# Fitting a nanobody to YbeY

The surface covered by this nanobody lies on endoribonuclease YbeY from the Patescibacteria group. It combines strands bearing hydrophobic side chains, an adjoining helical stretch and several loops, with charged groups scattered among them. All structures and outcomes described here are computed predictions that no experiment has verified.

Target sequence: MRIEFYYLPKSINLDFLKKVIGIVLREEKKIDSEINVIFLSKRQIEKLNFNYRKKQESTDVLSFKADNQFSTEDRNYLGELVVCFPYIKDNAKQFEQSLKKELASVLIHGVLHLLGYNHEIRGKDSKIMMAKQEKYLLII

Starting nanobody: QVQLVESGGGLVQPGRSLRLSCAASGYTDDYLEMAWYRQAPGKQRELVASIILIRLRKYADSVKGRFTISRDNGKNTVYLQMNSLKPEDTAVYYCNVEESDYWGQGTQVTVSS

Predicted complex (target, then binder):
């Protein structure tokens, strides 16, 4: 697996992030996957959320799946996660949860989206994704 | 304050390749969407390819499989590799950042036998 991080805040343990994403990829049988993770400010992620999701709301993570139809060098490329650490900190406080656990939850959620799971459509797929999130968060 | 400098255009025969470059300056965010547009005489400007974040790409149907957009990480430079060029690819090519109103002078690509 290849996991690259961009603009990683100094307070975040890189090895922990790799472990969290690695667990999800291993359990989903996607060990050969490539993912880029980009840490952005509140302003930056809100701009992306508006431009690409047409939503004027706060979010701590956005998942952008890769389109690999025309590139052999990208065949294992799942896509990119945009993460807003300031929002993660706010949510950890609001929900009285550790920062480490909140960060792990956000990453697991983002990776499952890159793998094609969807919670926006009611039904079997949404329940499967939620169950997988709960399972992987317990393993960490 | 955004400045865009396109380069790499020229006159080529059908089936050949060109690589366009765009240097962008005067903005603060490295993750921004960068795109190539083209405008042929008498036609509207059309999106050719876009890249967002590190390497998330979109292409117009007319160029899929022939053109590749890329960018240098940490540099505000975007590229367009144009393979298997056709006469209908003849246009002035422009780059753009974050759907801004700023446009450079463009670079002419002419594909003719």

Numbering runs sequentially along each chain rather than following an antibody scheme. In the starting model, the binder's CDR2 loop (positions 52 to 57) lies mostly against the strands and loops, while CDR1 (including positions 29 to 33) mostly faces the helical stretch. Every mutant is made from the best design so far and compared with it.

## 1. Positions 30 and 56

With glutamate in place of Asp30 and proline in place of Leu56, the binder is predicted to hold the target far less firmly. Asp30 hydrogen-bonds to the target's Tyr7, and Leu56 rests on its Phe64, Ala66 and Glu80. The mutant has no reliable pose. Proline restricts the backbone and may distort CDR2, though either change could be responsible.

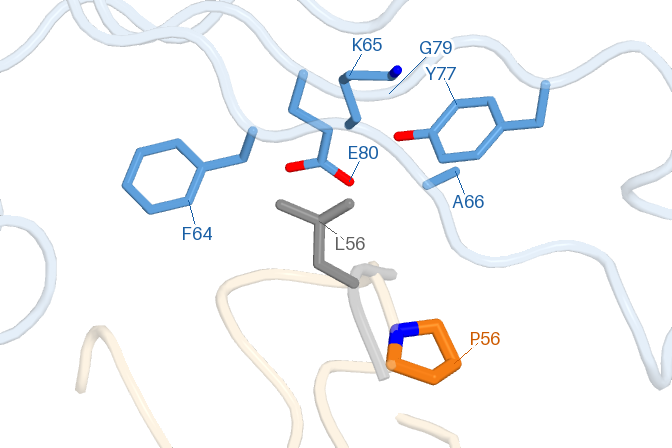
Proline in place of Leu56, laid onto the earlier pose near target Phe64, Ala66 and Glu80, with the old side chain gray, the new one orange and target residues blue. In every panel, a dashed line is a polar contact in that particular model; the description keeps to bonds found in a majority of the models.

## 2. Positions 31 and 56

Carrying phenylalanine in place of both Tyr31 and Leu56, the binder is expected to attach about as firmly. Neither residue at 31 makes lasting contact. Phe56 keeps the target's Phe64, trades Ala66 for Lys65 and meets Glu80 through a backbone hydrogen bond, so this site seems to accept a ring. The starting design stays.

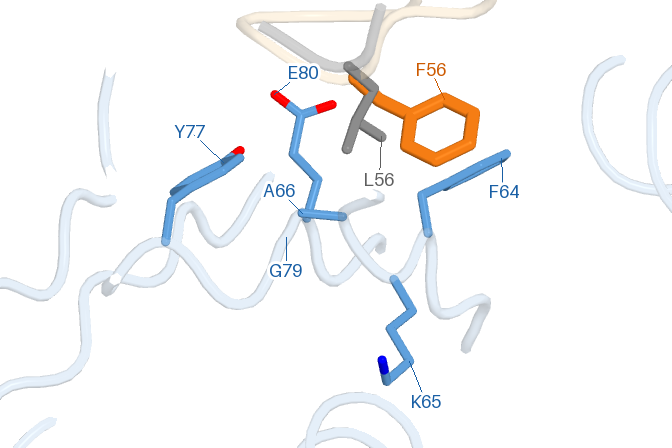
Phenylalanine in place of Leu56, beside target Phe64, Lys65 and Glu80.

## 3. Positions 31 and 33

With methionine in place of Tyr31 and valine in place of Glu33, the binder roughly matches the best design so far in predicted binding. Position 31 again has no steady partner. Valine replaces a hydrogen bond to the target's Tyr52 with nonpolar contact, apparently an even trade. Neither change is kept.

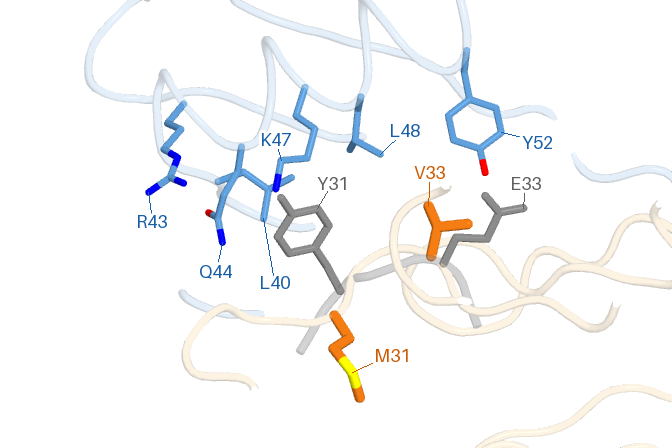
Valine in place of Glu33 and methionine in place of Tyr31, near target Lys47, Leu48 and Tyr52.

## 4. Positions 53 and 55

With lysine in place of Leu53 and tyrosine in place of Arg55, the modelled hold is far weaker. Leu53 lies against the target's Phe64, Glu80 and Val82, while Arg55 forms salt bridges with its Glu34 and Asp74. No dependable pose emerges, plausibly because the mutant puts a charge on a largely hydrophobic patch and removes one from an acidic patch.

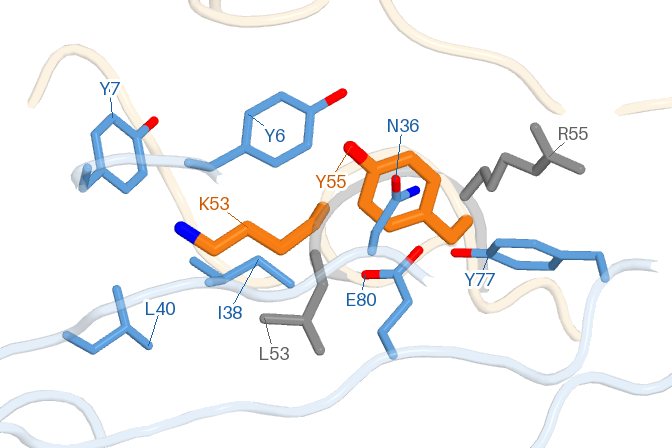
Tyrosine in place of Arg55 and lysine in place of Leu53, laid onto the earlier pose near target Ile38, Tyr77 and Glu80.

## 5. Positions 31 and 52

Carrying phenylalanine in place of Tyr31 and leucine in place of Ile52, the binder is predicted to attach more firmly. Isoleucine touches the target's Tyr52, whereas leucine, branching farther from the backbone, also reaches Phe64. Phe31 has no steady contact, so Leu52 is the likelier contributor, although it is not tested alone. Both changes are carried forward.

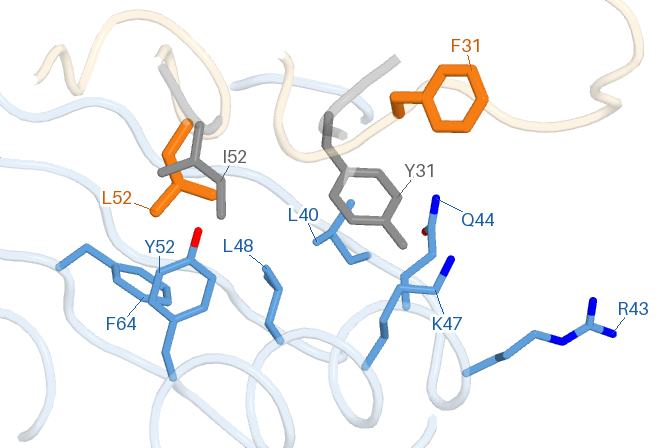
Leucine in place of Ile52 and phenylalanine in place of Tyr31, near target Leu48, Tyr52 and Phe64.

## 6. Positions 53 and 56

With phenylalanine in place of both Leu53 and Leu56, the binder falls far below the best design so far in predicted binding. Phe53 adds the target's Ile38, Leu40 and Leu48 to its contacts, but Phe56 retains only Phe64. Binder Leu52 gains target Leu48, while binder Leu32 loses it and Ile54 loses target Ile38. Since mutant 2 tolerates Phe56, the ring at 53 may be crowding its neighbours: touching more residues need not mean fitting better.

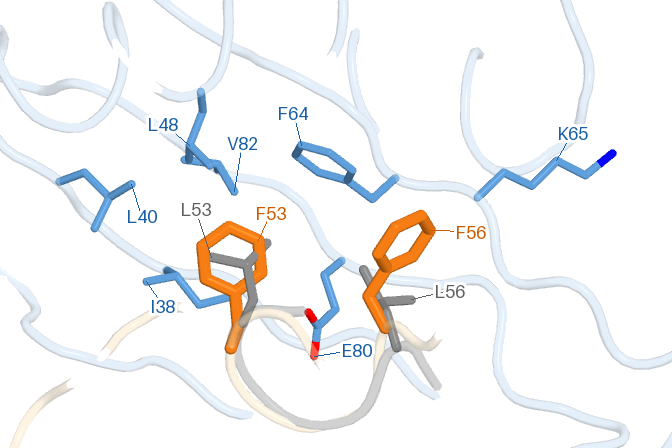
Phenylalanine in place of Leu53 and Leu56, near target Ile38, Leu48, Phe64 and Val82.

## 7. Positions 33 and 53

With leucine in place of Glu33 and alanine in place of Leu53, the binder is expected to hold the target far less firmly. The model cannot place it confidently. Mutant 3 suggests that the hydrogen bond from position 33 is dispensable, so suspicion falls on alanine, probably too short to cover the target's Phe64 and Val82.

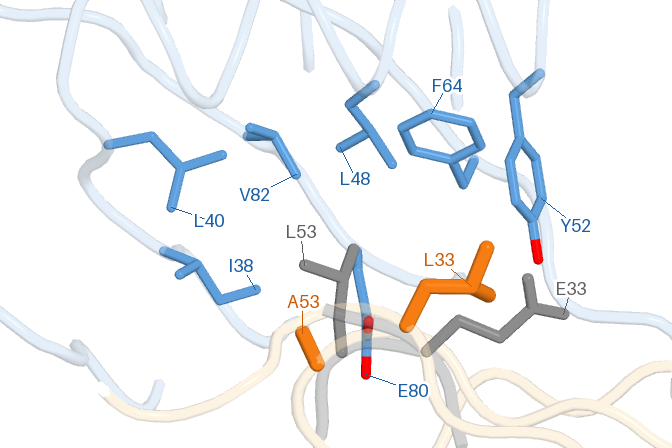
Alanine in place of Leu53 and leucine in place of Glu33, near target Tyr52, Phe64 and Val82.

## 8. Positions 55 and 56

Carrying histidine in place of Arg55 and tyrosine in place of Leu56, the binder is predicted to attach less firmly. His55 keeps contact with the target's Tyr77 and the backbone bond to Glu80, but loses both salt bridges. Tyr56 sits on target Phe64 and Lys65, much as Phe56 does in mutant 2, and binder Leu32 leaves target Leu40. The missing positive charge is a plausible cause.

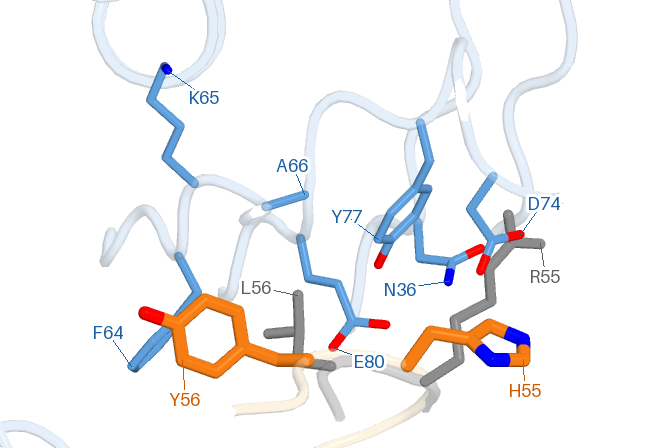
Histidine in place of Arg55 and tyrosine in place of Leu56, near target Phe64, Asp74 and Tyr77.

## 9. Positions 52 and 53

With isoleucine in place of Leu52 and arginine in place of Leu53, predicted binding drops far below that of the best design so far. No trustworthy pose remains. Isoleucine merely restores the starting residue, so the larger problem is probably arginine's charge against the target's Phe64 and Val82.

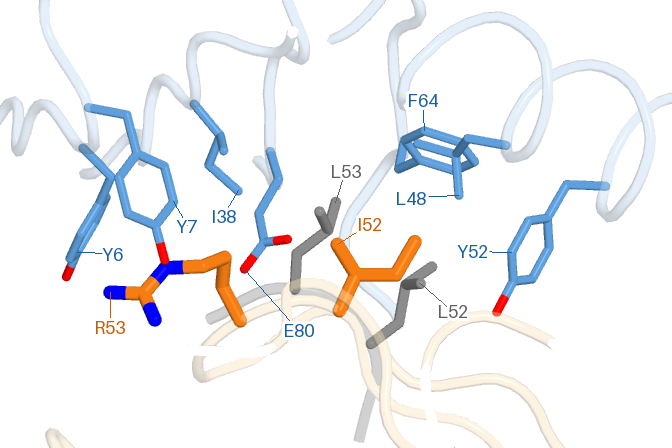
Arginine in place of Leu53 and isoleucine in place of Leu52, near target Tyr52, Phe64 and Glu80.

## 10. Positions 33 and 56

With tyrosine in place of Glu33 and histidine in place of Leu56, the modelled hold is about the same. Tyr33 only grazes the target's Tyr52. His56 gives up Ala66 but keeps Phe64 and forms a backbone bond to Glu80. Binder Leu52 gains target Leu48, while Ile54 loses packing against target Asn36 and Glu80. These shifts seem to balance, and neither change is kept.

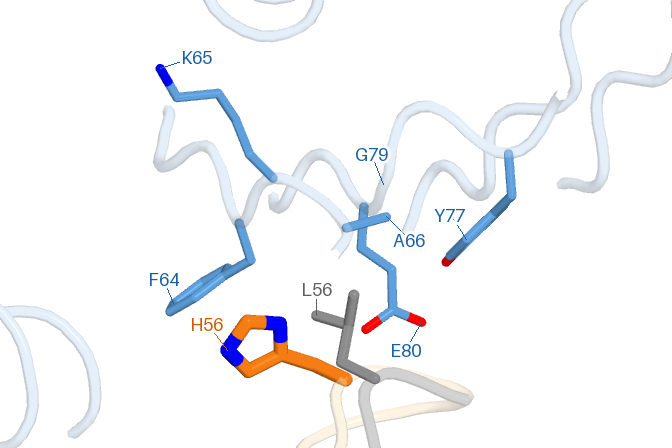
Histidine in place of Leu56, beside target Phe64, Ala66 and Glu80.

## 11. Positions 32 and 33

Carrying phenylalanine in place of Leu32 and glutamine in place of Glu33, the binder is expected to attach more firmly. Phe32 keeps the target's Leu40, Gln44 and Leu48 and adds Lys47, while Gln33 lies against Tyr52 instead of hydrogen-bonding to it. Binder Asp30 now bonds to target Gln44 and Lys47, and Leu53 shifts from target Glu80 to Leu48. Binder Glu98 loses its salt bridge to target Lys47, and Ile54 leaves target Asn36. A broader nonpolar face against the helix may help, but the credit is shared, and both changes are kept.

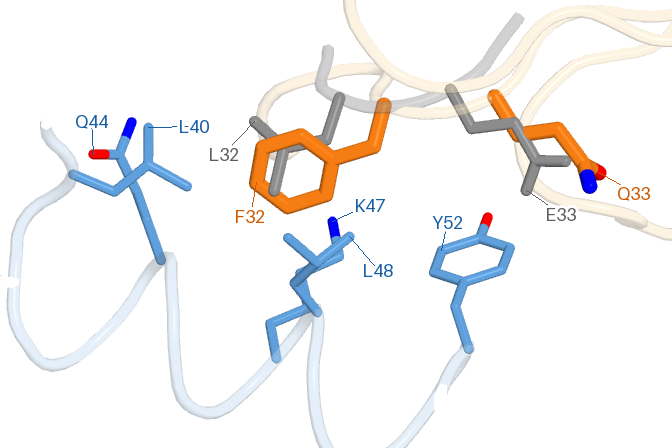
Phenylalanine in place of Leu32 and glutamine in place of Glu33, near target Leu40, Lys47, Leu48 and Tyr52.

## 12. Positions 52 and 56

With serine in place of Leu52 and asparagine in place of Leu56, the binder is predicted to underperform the best design so far by a wide margin. Its placement becomes uncertain. Both leucines touch the target's Phe64, and small polar replacements probably cover that ring poorly.

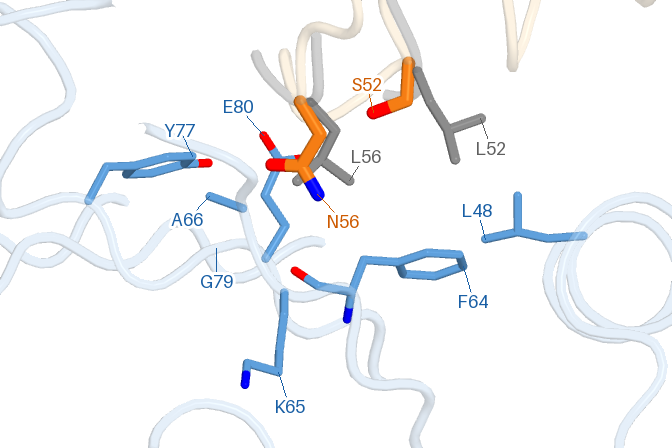
Asparagine in place of Leu56 and serine in place of Leu52, laid onto the earlier pose near target Phe64, Ala66 and Glu80.

## 13. Positions 29 and 53

With glutamine in place of Asp29 and histidine in place of Leu53, the computed hold is far weaker. The mutant finds no convincing pose. Asp29 only brushes the target's Lys47, whereas Leu53 nestles among Leu48, Phe64 and Val82, making the polar ring at 53 the likelier problem.

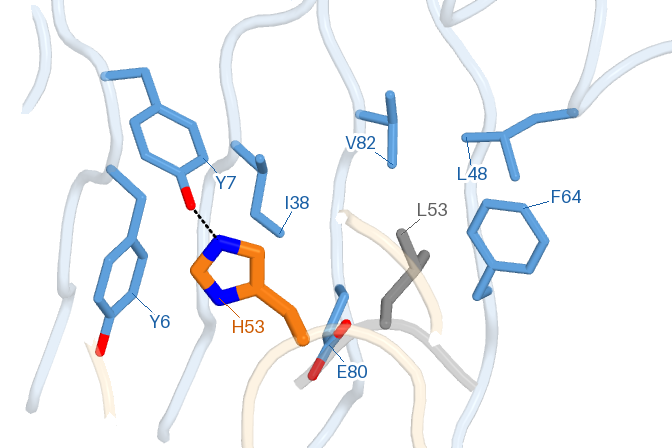
Histidine in place of Leu53, near target Leu48, Phe64 and Val82.

## 14. Positions 32 and 53

Carrying methionine in place of Phe32 and proline in place of Leu53, the binder is expected to attach far less firmly. Again the pose is unresolved. Both original residues touch the target's Leu48, so the changes may uncover that patch, and proline could also bend CDR2.

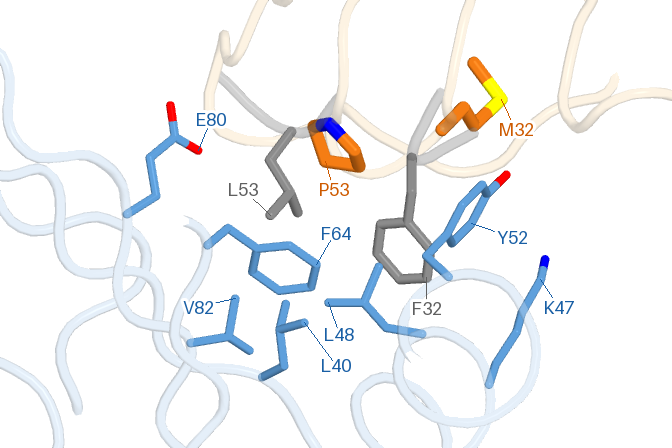
Methionine in place of Phe32 and proline in place of Leu53, laid onto the earlier pose near target Leu40, Leu48 and Phe64.

## 15. Positions 29 and 30

With serine in place of Asp29 and isoleucine in place of Asp30, the binder is predicted to roughly match the best design so far. Ser29 has no steady partner, and Ile30 loses the hydrogen bonds to the target's Gln44 and Lys47, only skimming Gln44. Those bonds seem to add little, perhaps because water competes for them. Neither change is kept.

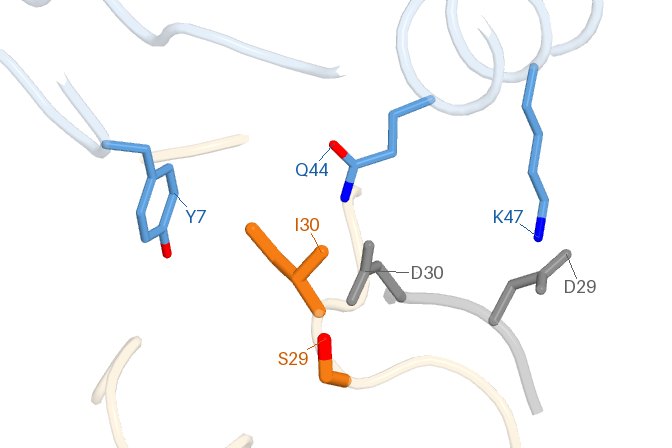
Isoleucine in place of Asp30 and serine in place of Asp29, near target Tyr7, Gln44 and Lys47.

## 16. Positions 30 and 54

With tryptophan in place of Asp30 and leucine in place of Ile54, the binder is predicted to hold the target more firmly. Trp30 gives up the hydrogen bonds and lightly touches the target's Tyr7 and Leu40. Leu54 keeps Tyr6, Ile38 and Glu80, backbone bond included, and adds Asn36. Binder Leu53 gains target Ile38, while Phe32 loses target Lys47. A snugger fit on the strands may explain the gain, though neither change is isolated. Both are carried forward.

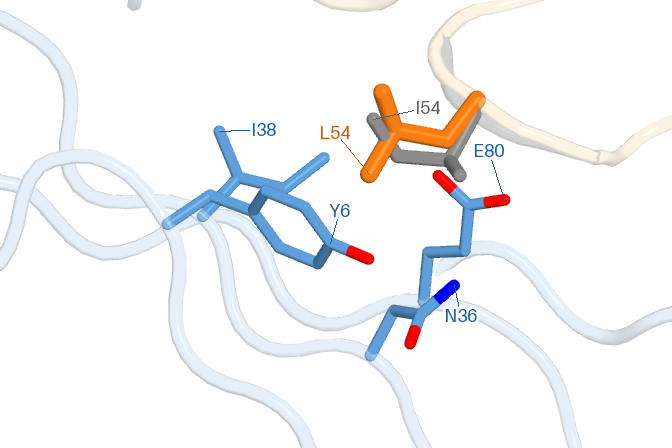
Leucine in place of Ile54, beside target Tyr6, Asn36, Ile38 and Glu80.

## 17. Positions 52 and 55

Carrying tyrosine in place of Leu52 and serine in place of Arg55, the binder is expected to attach far less firmly. The new tyrosine adds target Leu48 to target Tyr52 and Phe64, and binder Trp30 reaches target Ile38. Ser55 retains target Tyr77 and the backbone bond to Glu80 but loses both salt bridges. As in mutant 8, the lost charge may matter, although tyrosine's bulk could contribute.

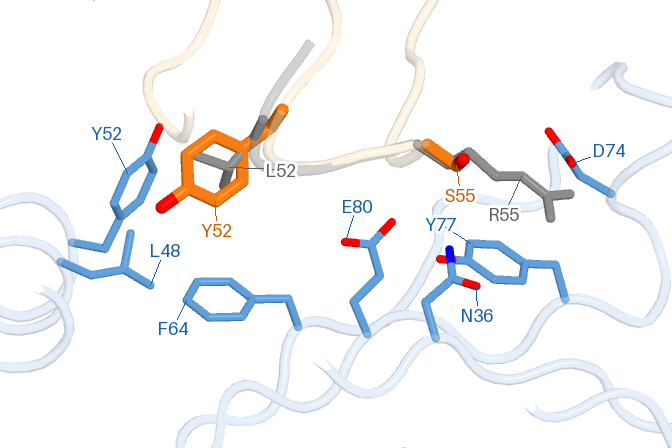
Serine in place of Arg55 and tyrosine in place of Leu52, near target Tyr52, Phe64, Asp74 and Tyr77.

## The final design

Mutant 16 is the best overall, with a confidently modelled interface and far stronger predicted binding than the start. It carries Trp30, Phe31, Phe32, Gln33, Leu52 and Leu54.

Final nanobody: QVQLVESGGGLVQPGRSLRLSCAASGYTDWFFQMAWYRQAPGKQRELVASILLLRLRKYADSVKGRFTISRDNGKNTVYLQMNSLKPEDTAVYYCNVEESDYWGQGTQVTVSS

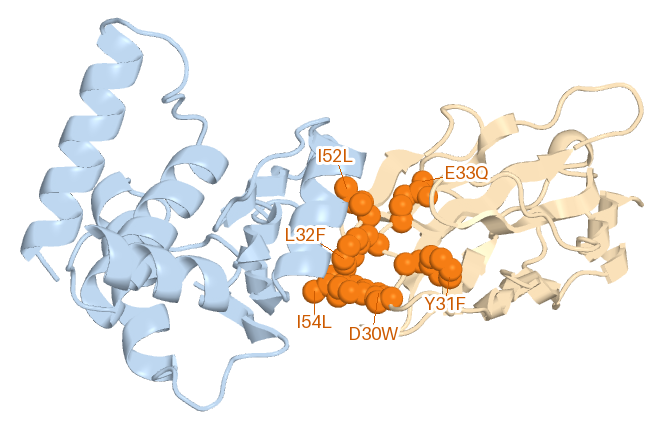
The final complex, with the target pale blue, the binder pale orange and side chains that differ from the start shown as orange spheres.

## What the target wants

The predictions favor medium-sized hydrophobic side chains in CDR2. Binder Leu52 spans the target's Tyr52 and Phe64, Leu53 fits among its Ile38, Leu48, Phe64 and Val82, and Leu54 lies on its Tyr6, Asn36 and Ile38. Position 56 covers target Phe64 with leucine or, in some mutants, a ring. Binder Arg55 pairs with target Glu34 and Asp74, supported by Arg57, which is never varied, and the backbone at 54 and 55 bonds to target Glu80. In CDR1, the favored combination is Phe32 against the target's Leu40, Gln44 and Leu48, with Gln33 on its Tyr52. Binder positions 29, 30, 31 and 33 appear more forgiving.

Because every mutant pairs two changes, the warnings are inferences. The predictions argue against replacing Leu53, whether with charged, polar, smaller or bulkier residues, and against removing the charge at 55. They also disfavor proline in CDR2 and small polar residues at 52 and 56 together.